# Changing a minibinder against a bacterial response regulator receiver domain

The target is a bacterial response regulator receiver domain-containing protein.

Target sequence: MKDQIQPLQILLLEDDDADVKAVQRTFKKAKIANPIIRAVDGVEGLEILRGTNGREKLNMPYLVLVDLNMPRMGGIDFIRELRADEELKKTIVFILTTSKSQEDKAKAYDLNVAGYIVKEVAGQDFLRLVELVDAYWRIVELPD

Starting binder: NDYADKKELEKKFKEFKKRLEKIREKKKKATIENKQEIFKEIIELGTEALDEIRKIKDPKERKRFKNLMEQILELFPQ

This is the structural model for those sequences.
């Protein structure tokens, strides 16, 4: 039972290897050691979340980081699929961006996401969310 | 100093519920500009509730606060 406590996992949807490395550097600099599971697009992301097409299903706890521009299924269509799926609709999602522009913020809030992360700079809000959710899930898994 | 006073615990629970309901009301009136503030308020409330859960030894009260924490986590955008 104690060996069933799982750390918060981070599902990263990103098709560009250089951008994956940028996120990894950001996490390392911020001392985030949580596992990162990478999907190259929204199709693979859904397969991992649903455990389809031969993939092992990713179980809670997890958060999703998503780049909007990916082949096959981009981030917008991926988020729409999440919100339409009864089991996945409450998934917490952050959008990856290269800028802090007001236009990108407005687009993110129209997609009903928790916020943004800049690929090369972790925001304090994201770091606090990771810590909170990870710590809570550790408490939920302990016997009362 | 242990958590020793059921009245103090009940006061904390009611305070957290008030803050949770206030955030729910803010979400009904959410704008692009205040959504980030709402996110930070959810994080702060969740962090404080988690700190209290760590101190609670009574299983019934821990479950009560865990249920409150789940309601707090549901405040994130959906």
């Amino acid at each position: 039972m104690k060996d069933q406590i799982q750390p918060l996992q981070i599902l990263l949807l990103e098709d560009d290897d250089a951008d994956v490395k940028a996120v990894q550097r950001t996490f390392k600099k911020a001392k985030i050691a949580n596992p990162i599971i990478r999907a190259v697009d929204g199709v693979e992301g859904l397969e991992i979340l649903r455990g389809t097409n031969g993939r092992e299903k990713l179980n809670m706890p997890y958060l999703v980081l998503v780049d909007l521009n990916m082949p096959r299924m981009g981030g917008i269509d991926f988020i729409r699929e999440l919100r339409a799926d009864e089991e996945l609709k409450k998934t917490i999602v952050f959008i990856l961006t290269t800028s802090k522009s007001q236009e990108d913020k407005a687009k993110a809030y129209d997609l009903n996401v928790a916020g943004y992360i800049v690929k090369e700079v972790a925001g304090q809000d994201f770091l606090r969310l990771v810590e909170l959710v990870d710590a809570y899930w550790r408490i939920v898994e302990l016997p009362d | 100093n242990d958590y020793a006073d059921k009245k103090e615990l009940e006061k904390k629970f009611k305070e957290f519920k008030k803050r949770l309901e206030k955030i729910r009301e803010k979400k009904k009136k959410a704008t692009i500009e205040n959504k980030q503030e709402i996110f930070k308020e959810i994080i702060e409330l969740g962090t404080e509730a988690l700190d209290e859960i760590r101190k609670i030894k009574d299983p019934k009260e821990r479950k009560r606060f865990k249920n409150l924490m789940e309601q707090i986590l549901e405040l994130f955008p959906q």

Every structure and effect on binding described here is computed, not measured in an experiment.

## E to D at position 44

What happens when the binder's E44, which grazes the target's R128 from helix 2, becomes the shorter D? Predicted affinity is about the same. D44 forms a salt bridge with R128, but the binder's L50 loses contact with the target's L132, perhaps offsetting any gain. The starting binder remains the working design.

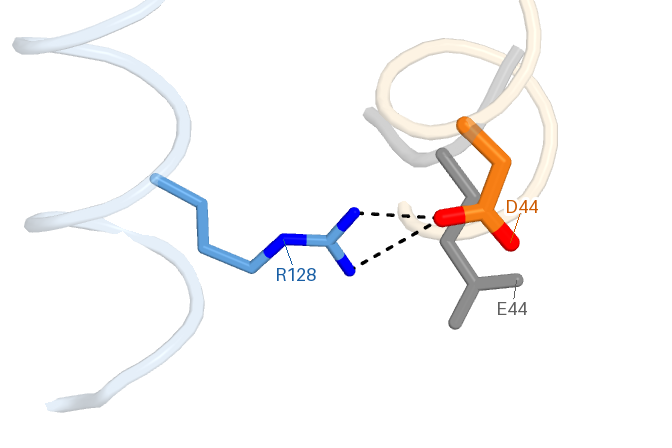
E to D at position 44 beside R128, with the old side chain gray, the new one orange and target residues blue. Here and below, any dashes link polar atoms that lie close in one sampled model; only those that persist from model to model count as bonds in the text.

## L to F at position 50

How does F fare in place of L50, which rests against the target's L132, A135, Y136 and I139 from helix 2? Predicted affinity is lower, so L stays. The variant has no reliable modelled placement on the target. A rigid ring may be too bulky for this hydrophobic patch.

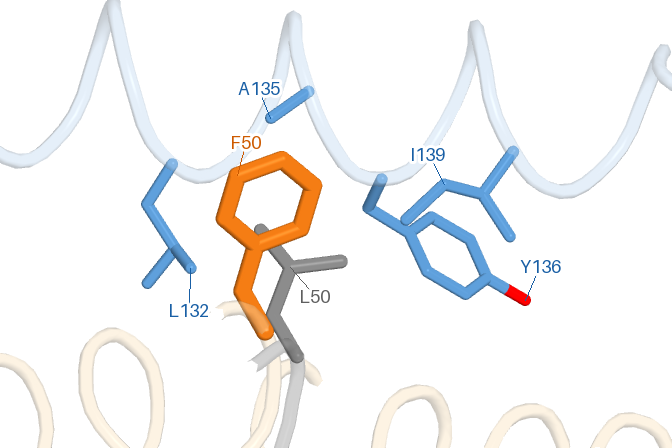
L to F at position 50, with the target's L132, A135, Y136 and I139.

## K to F at position 66

The binder's K66, in helix 3, hydrogen-bonds with the target's Y136 and I139, lies against I139 and pairs with D144. What does F do here? Predicted affinity hardly moves, and K is kept. The ring settles against the target's Y136, I139 and V140, so hydrophobic contact may make up for the lost polar bonds.

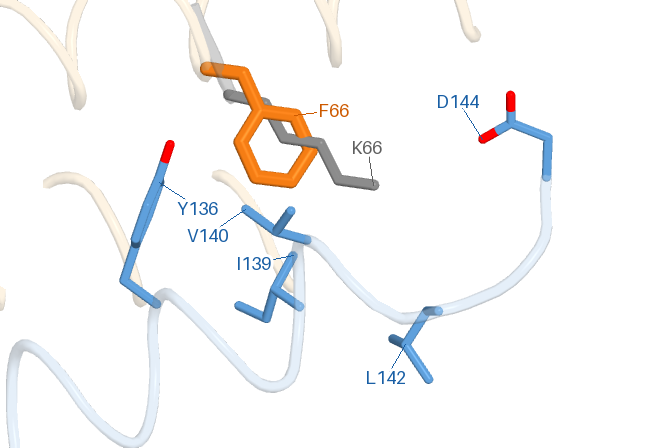
K to F at position 66, with the target's Y136, I139, V140 and D144.

## F to Y at position 39 and L to K at position 73

On helix 2, F39 contacts the target's F94, A114, D125 and L129; on helix 3, L73 contacts its L132 and Y136. What follows from making them Y and K? The variant has lower predicted affinity and is dropped. Its bound arrangement is uncertain. Both changes bring polar groups to largely hydrophobic sites, but their effects cannot be separated.

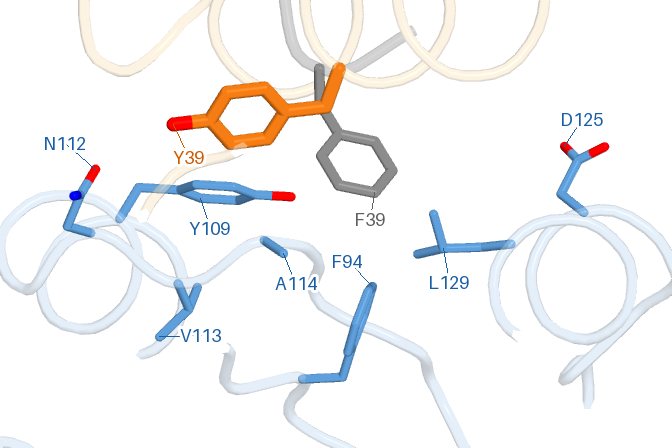
F to Y at position 39, with the target's F94, A114, D125 and L129.

## E to Y at position 70

The binder's E70, in helix 3, leans on the target's Y136 and hydrogen-bonds to it. How does Y compare? Predicted affinity is lower, and E stays. No dependable complex emerges, though Y may be unable to reproduce the carboxylate's bond.

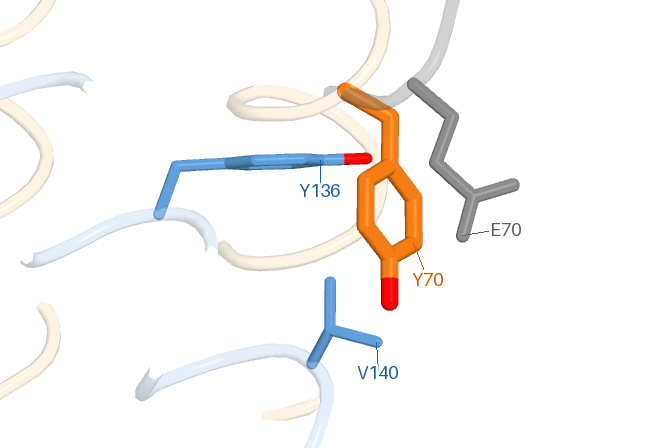
E to Y at position 70, with the target's Y136 and V140.

## K to R at position 40

What if K40, lying against the target's D125 from helix 2, becomes R? Predicted affinity is higher, and this variant becomes the working design. R40 forms a salt bridge with D125, although the binder's F39 loses contact with the target's A114. The longer side chain and its broad guanidinium group probably meet the carboxylate more easily.

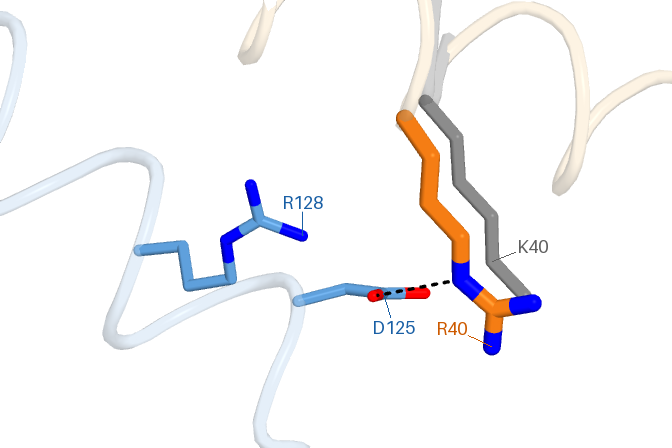
K to R at position 40, with the target's D125 and R128.

## F to E at position 39

The binder's F39 now touches the target's F94, D125 and L129. What does E do in its place? Predicted affinity is far lower, so F stays. The model cannot place this variant with confidence. E probably puts an unpaired charge on a hydrophobic surface, close to the like-charged D125.

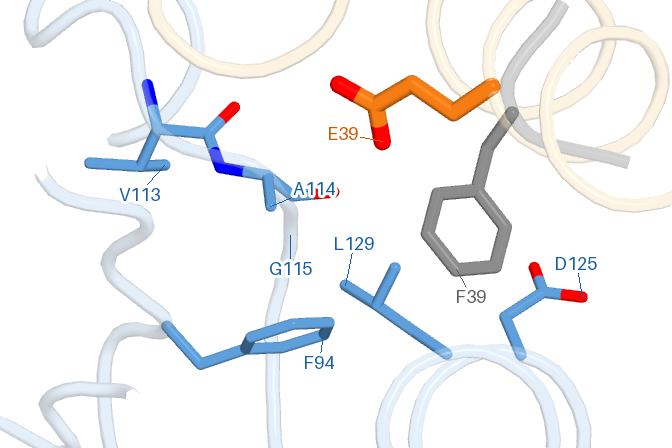
F to E at position 39, with the target's F94, A114, D125 and L129.

## L to F at position 50, alongside R40

With R40 present, the binder's L50 contacts the target's A135, Y136 and I139. How does F fare in this setting? This time predicted affinity is far lower, and L is retained. The binding mode is again unresolved, consistent with a ring fitting this patch poorly.

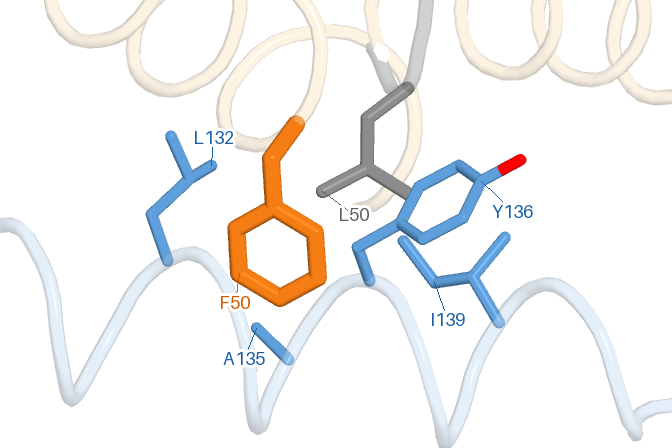
L to F at position 50, with the target's L132, A135, Y136 and I139.

## E to L at position 70

What happens if hydrophobic L replaces the binder's E70, the hydrogen-bond partner of the target's Y136? The result is lower predicted affinity, and the change is discarded. L70 still touches Y136 but cannot hydrogen-bond through its side chain, and the binder's K66 loses its backbone bond to Y136 too. Those losses seem to outweigh added packing by the binder's F39 and F76.

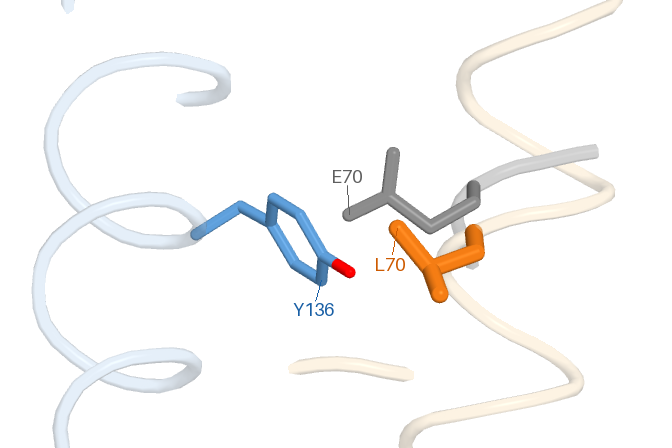
E to L at position 70, with the target's Y136.

## T to L at position 47 and K to R at position 63

T47, in helix 2, only brushes the target's L132, while K63, in helix 3, has no lasting target contact. What do L and R bring? Together they give lower predicted affinity, so neither is kept. L47 lies against the target's E131 and L132, and R63 grazes its D144. These added contacts do not explain the decline, and neither change is tested alone.

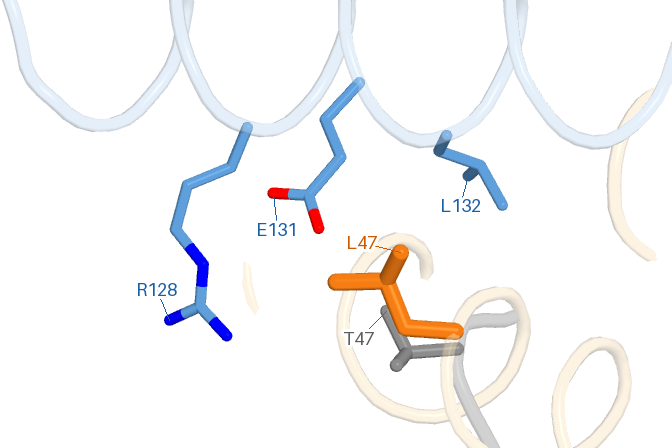
T to L at position 47, with the target's R128, E131 and L132.

## E to D at position 44 and Q to M at position 78

The binder's E44 now has no consistent partner. Its terminal Q78 touches the target's K90 and makes a backbone hydrogen bond to N112. What comes of changing them to D and M? Predicted affinity is higher, and both join R40 in the working design.

D44 forms a salt bridge with the target's R128, while M78 only skims Y109, N112, V113 and A114. The binder's F76 also gains contact with the target's L132. The salt bridge may help, but D44 alone made little difference in the starting binder, so the credit stays with the pair.

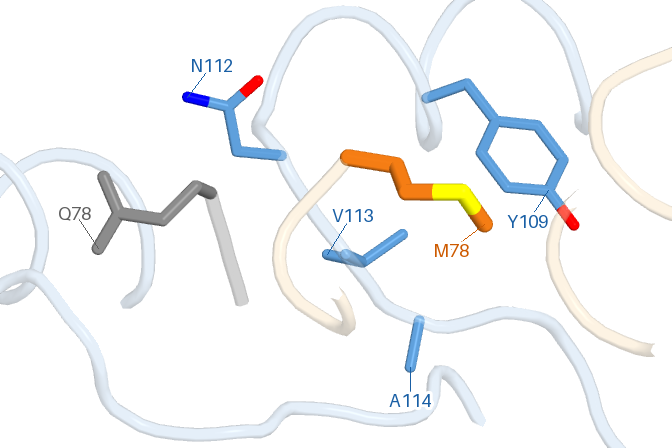
Q to M at position 78, with the old binder laid onto the new pose and the target's Y109, N112, V113 and A114.

## L to W at position 73

How does the larger W compare with the binder's L73, currently resting on the target's Y136? Predicted affinity is far lower, and L stays. W73 reaches the target's I92, V133 and Y136, but hydrogen bonds disappear from the binder's Q36 to D125 and from its K66 and E70 to Y136. The bulky ring probably shifts the binder out of its fit.

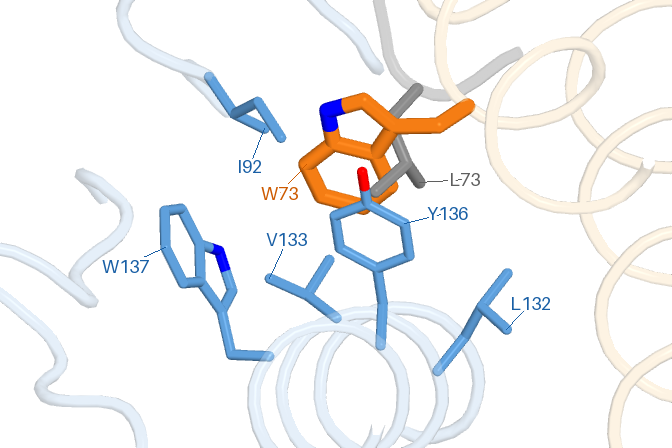
L to W at position 73, with the target's I92, L132, V133 and Y136.

## L to P at position 73

What about P for the same L73, the helix 3 neighbor of the target's Y136? This variant also has far lower predicted affinity and is set aside. No trustworthy bound structure results. P lacks the backbone NH that a helix relies on, so it may distort helix 3 as well as remove L's packing.

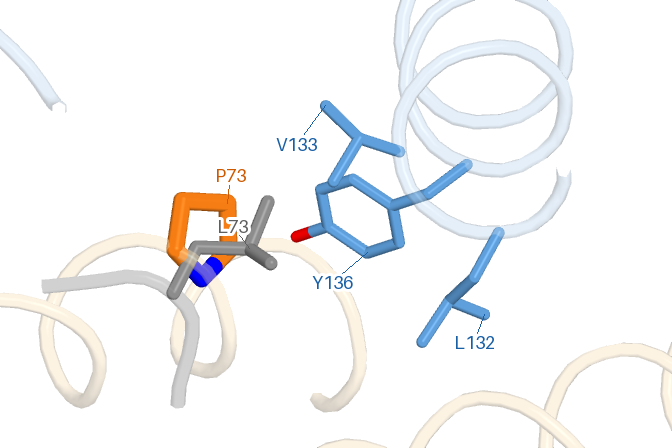
L to P at position 73, with the target's L132, V133 and Y136.

## F to Q at position 39 and E to R at position 70

The binder's F39 covers the target's F94, A114, D125 and L129, and its E70 hydrogen-bonds to Y136. How do Q and R fare? Predicted affinity is lower, leaving the working design unchanged. Q39 merely grazes A114, and R70 touches Y136 without the hydrogen bond. The binder's Q36 and L50 lose contacts too. Either change could be responsible, since both positions also fare poorly with single substitutions.

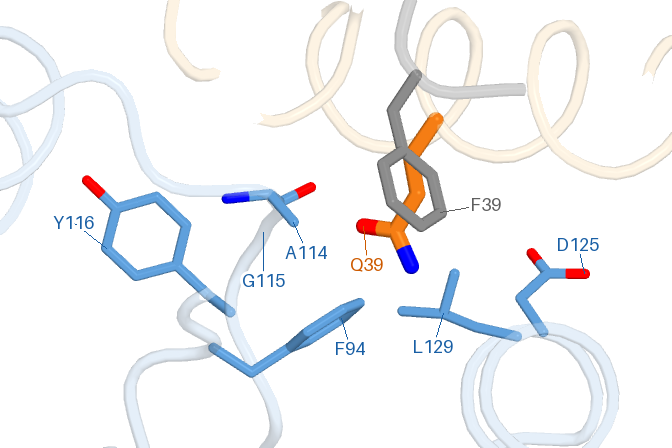
F to Q at position 39, with the target's F94, A114, D125 and L129.

## K to L at position 35

K35, in helix 2, lies against the target's Y109 and hydrogen-bonds to its backbone. What does L do there? With L, predicted affinity is lower, so K remains. L35 holds no stable target contact, probably because it lacks both the reach and the amino group of K.

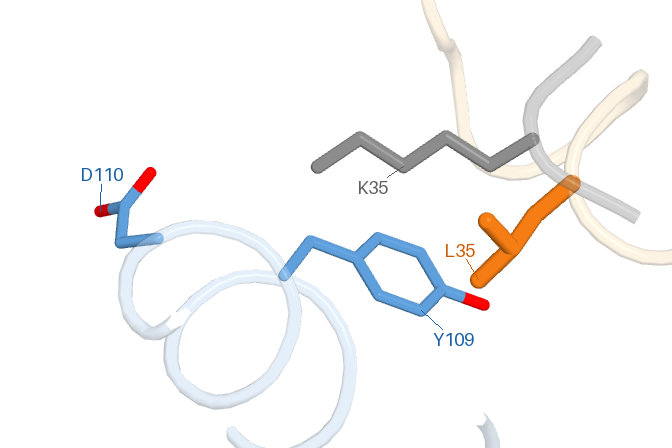
K to L at position 35, with the target's Y109 and D110.

## P to A at position 77

What happens when P77, touching the target's K90 from the end of helix 3, becomes A? Predicted affinity is higher, and A77 enters the working design. It keeps the K90 contact, while the binder's I32, K35 and F76 lose interactions with the target's A106, Y109 and L132, respectively. The contacts do not account for the gain; A may let the helix end more comfortably.

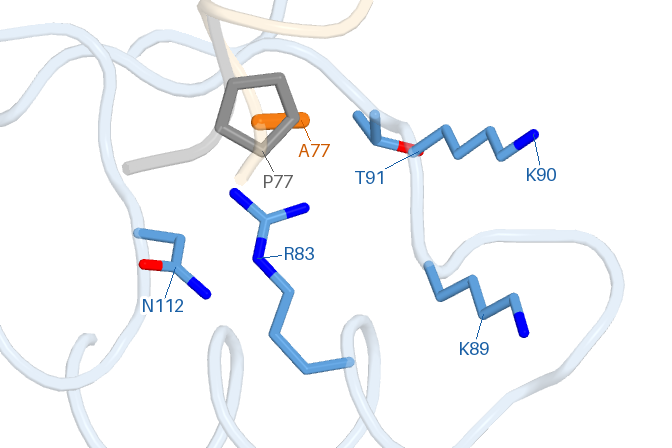
P to A at position 77, with the target's K89, K90, T91 and N112.

## E to D at position 74

The binder's E74, in helix 3, touches the target's K90 and forms a salt bridge with it. How does the shorter D compare? Predicted affinity is essentially unchanged, and E stays. D74 preserves both interactions, suggesting that either acid can reach this flexible partner.

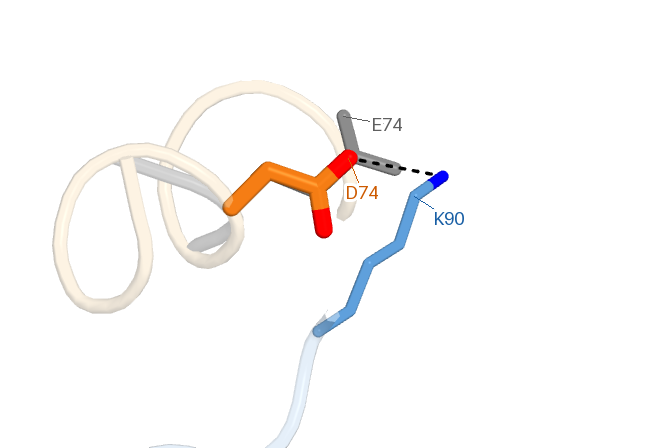
E to D at position 74, with the target's K90.

## I to V at position 32

What if I32, a binder loop residue in faint contact with the target's A106 and Y109, shrinks to V? Predicted affinity stays about level, so I is kept. V32 meets the target's K107, while the binder's K66 loses its salt bridge with D144. These small shifts may cancel.

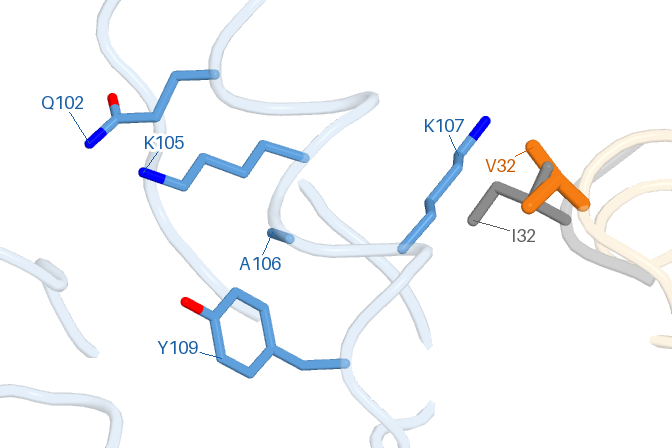
I to V at position 32, with the target's A106, K107 and Y109.

## The resulting design

The best design overall carries K to R at position 40, E to D at position 44, P to A at position 77 and Q to M at position 78. Its predicted affinity is far higher than the starting binder's, and its interface is modelled with confidence.

Final binder: NDYADKKELEKKFKEFKKRLEKIREKKKKATIENKQEIFREIIDLGTEALDEIRKIKDPKERKRFKNLMEQILELFAM

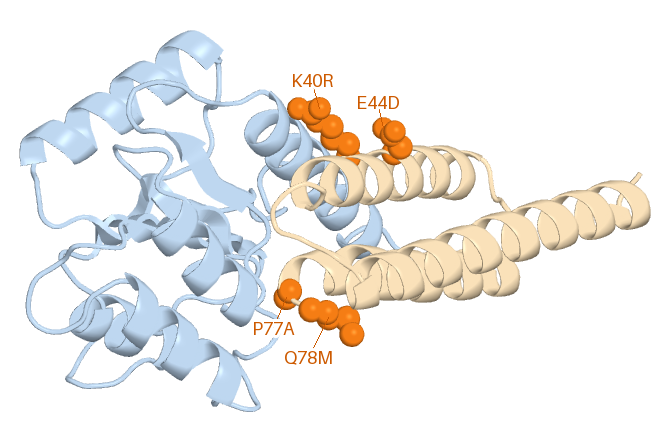
The whole final complex, with the target pale blue, the binder pale orange and side chains that differ from the start as orange spheres.

## What this target wants from a binder

The predictions favor a closely fitted hydrophobic core on binder helices 2 and 3. F39 covers the target's F94, A114 and L129, while L50 and L73 flank its Y136. The binder's I43, M69 and F76 add packing, though they are never varied.

Around that core, the predictions favor R40 opposite the target's D125, E70 bonded to Y136, and either acid at position 74 facing K90. They prefer K to L at position 35, although its bond to the target's Y109 is absent from the final model, and A to P at position 77. D44, facing the target's R128, and M78 are supported only as a pair. Positions 32 and 66 tolerate V and F, respectively.

The changes to avoid, on these predictions, are charge at position 39 (and probably other polar residues there), F at position 50, W or P at position 73, and loss of the carboxylate at position 70. Extra bulk or added contacts alone do not ensure higher predicted affinity.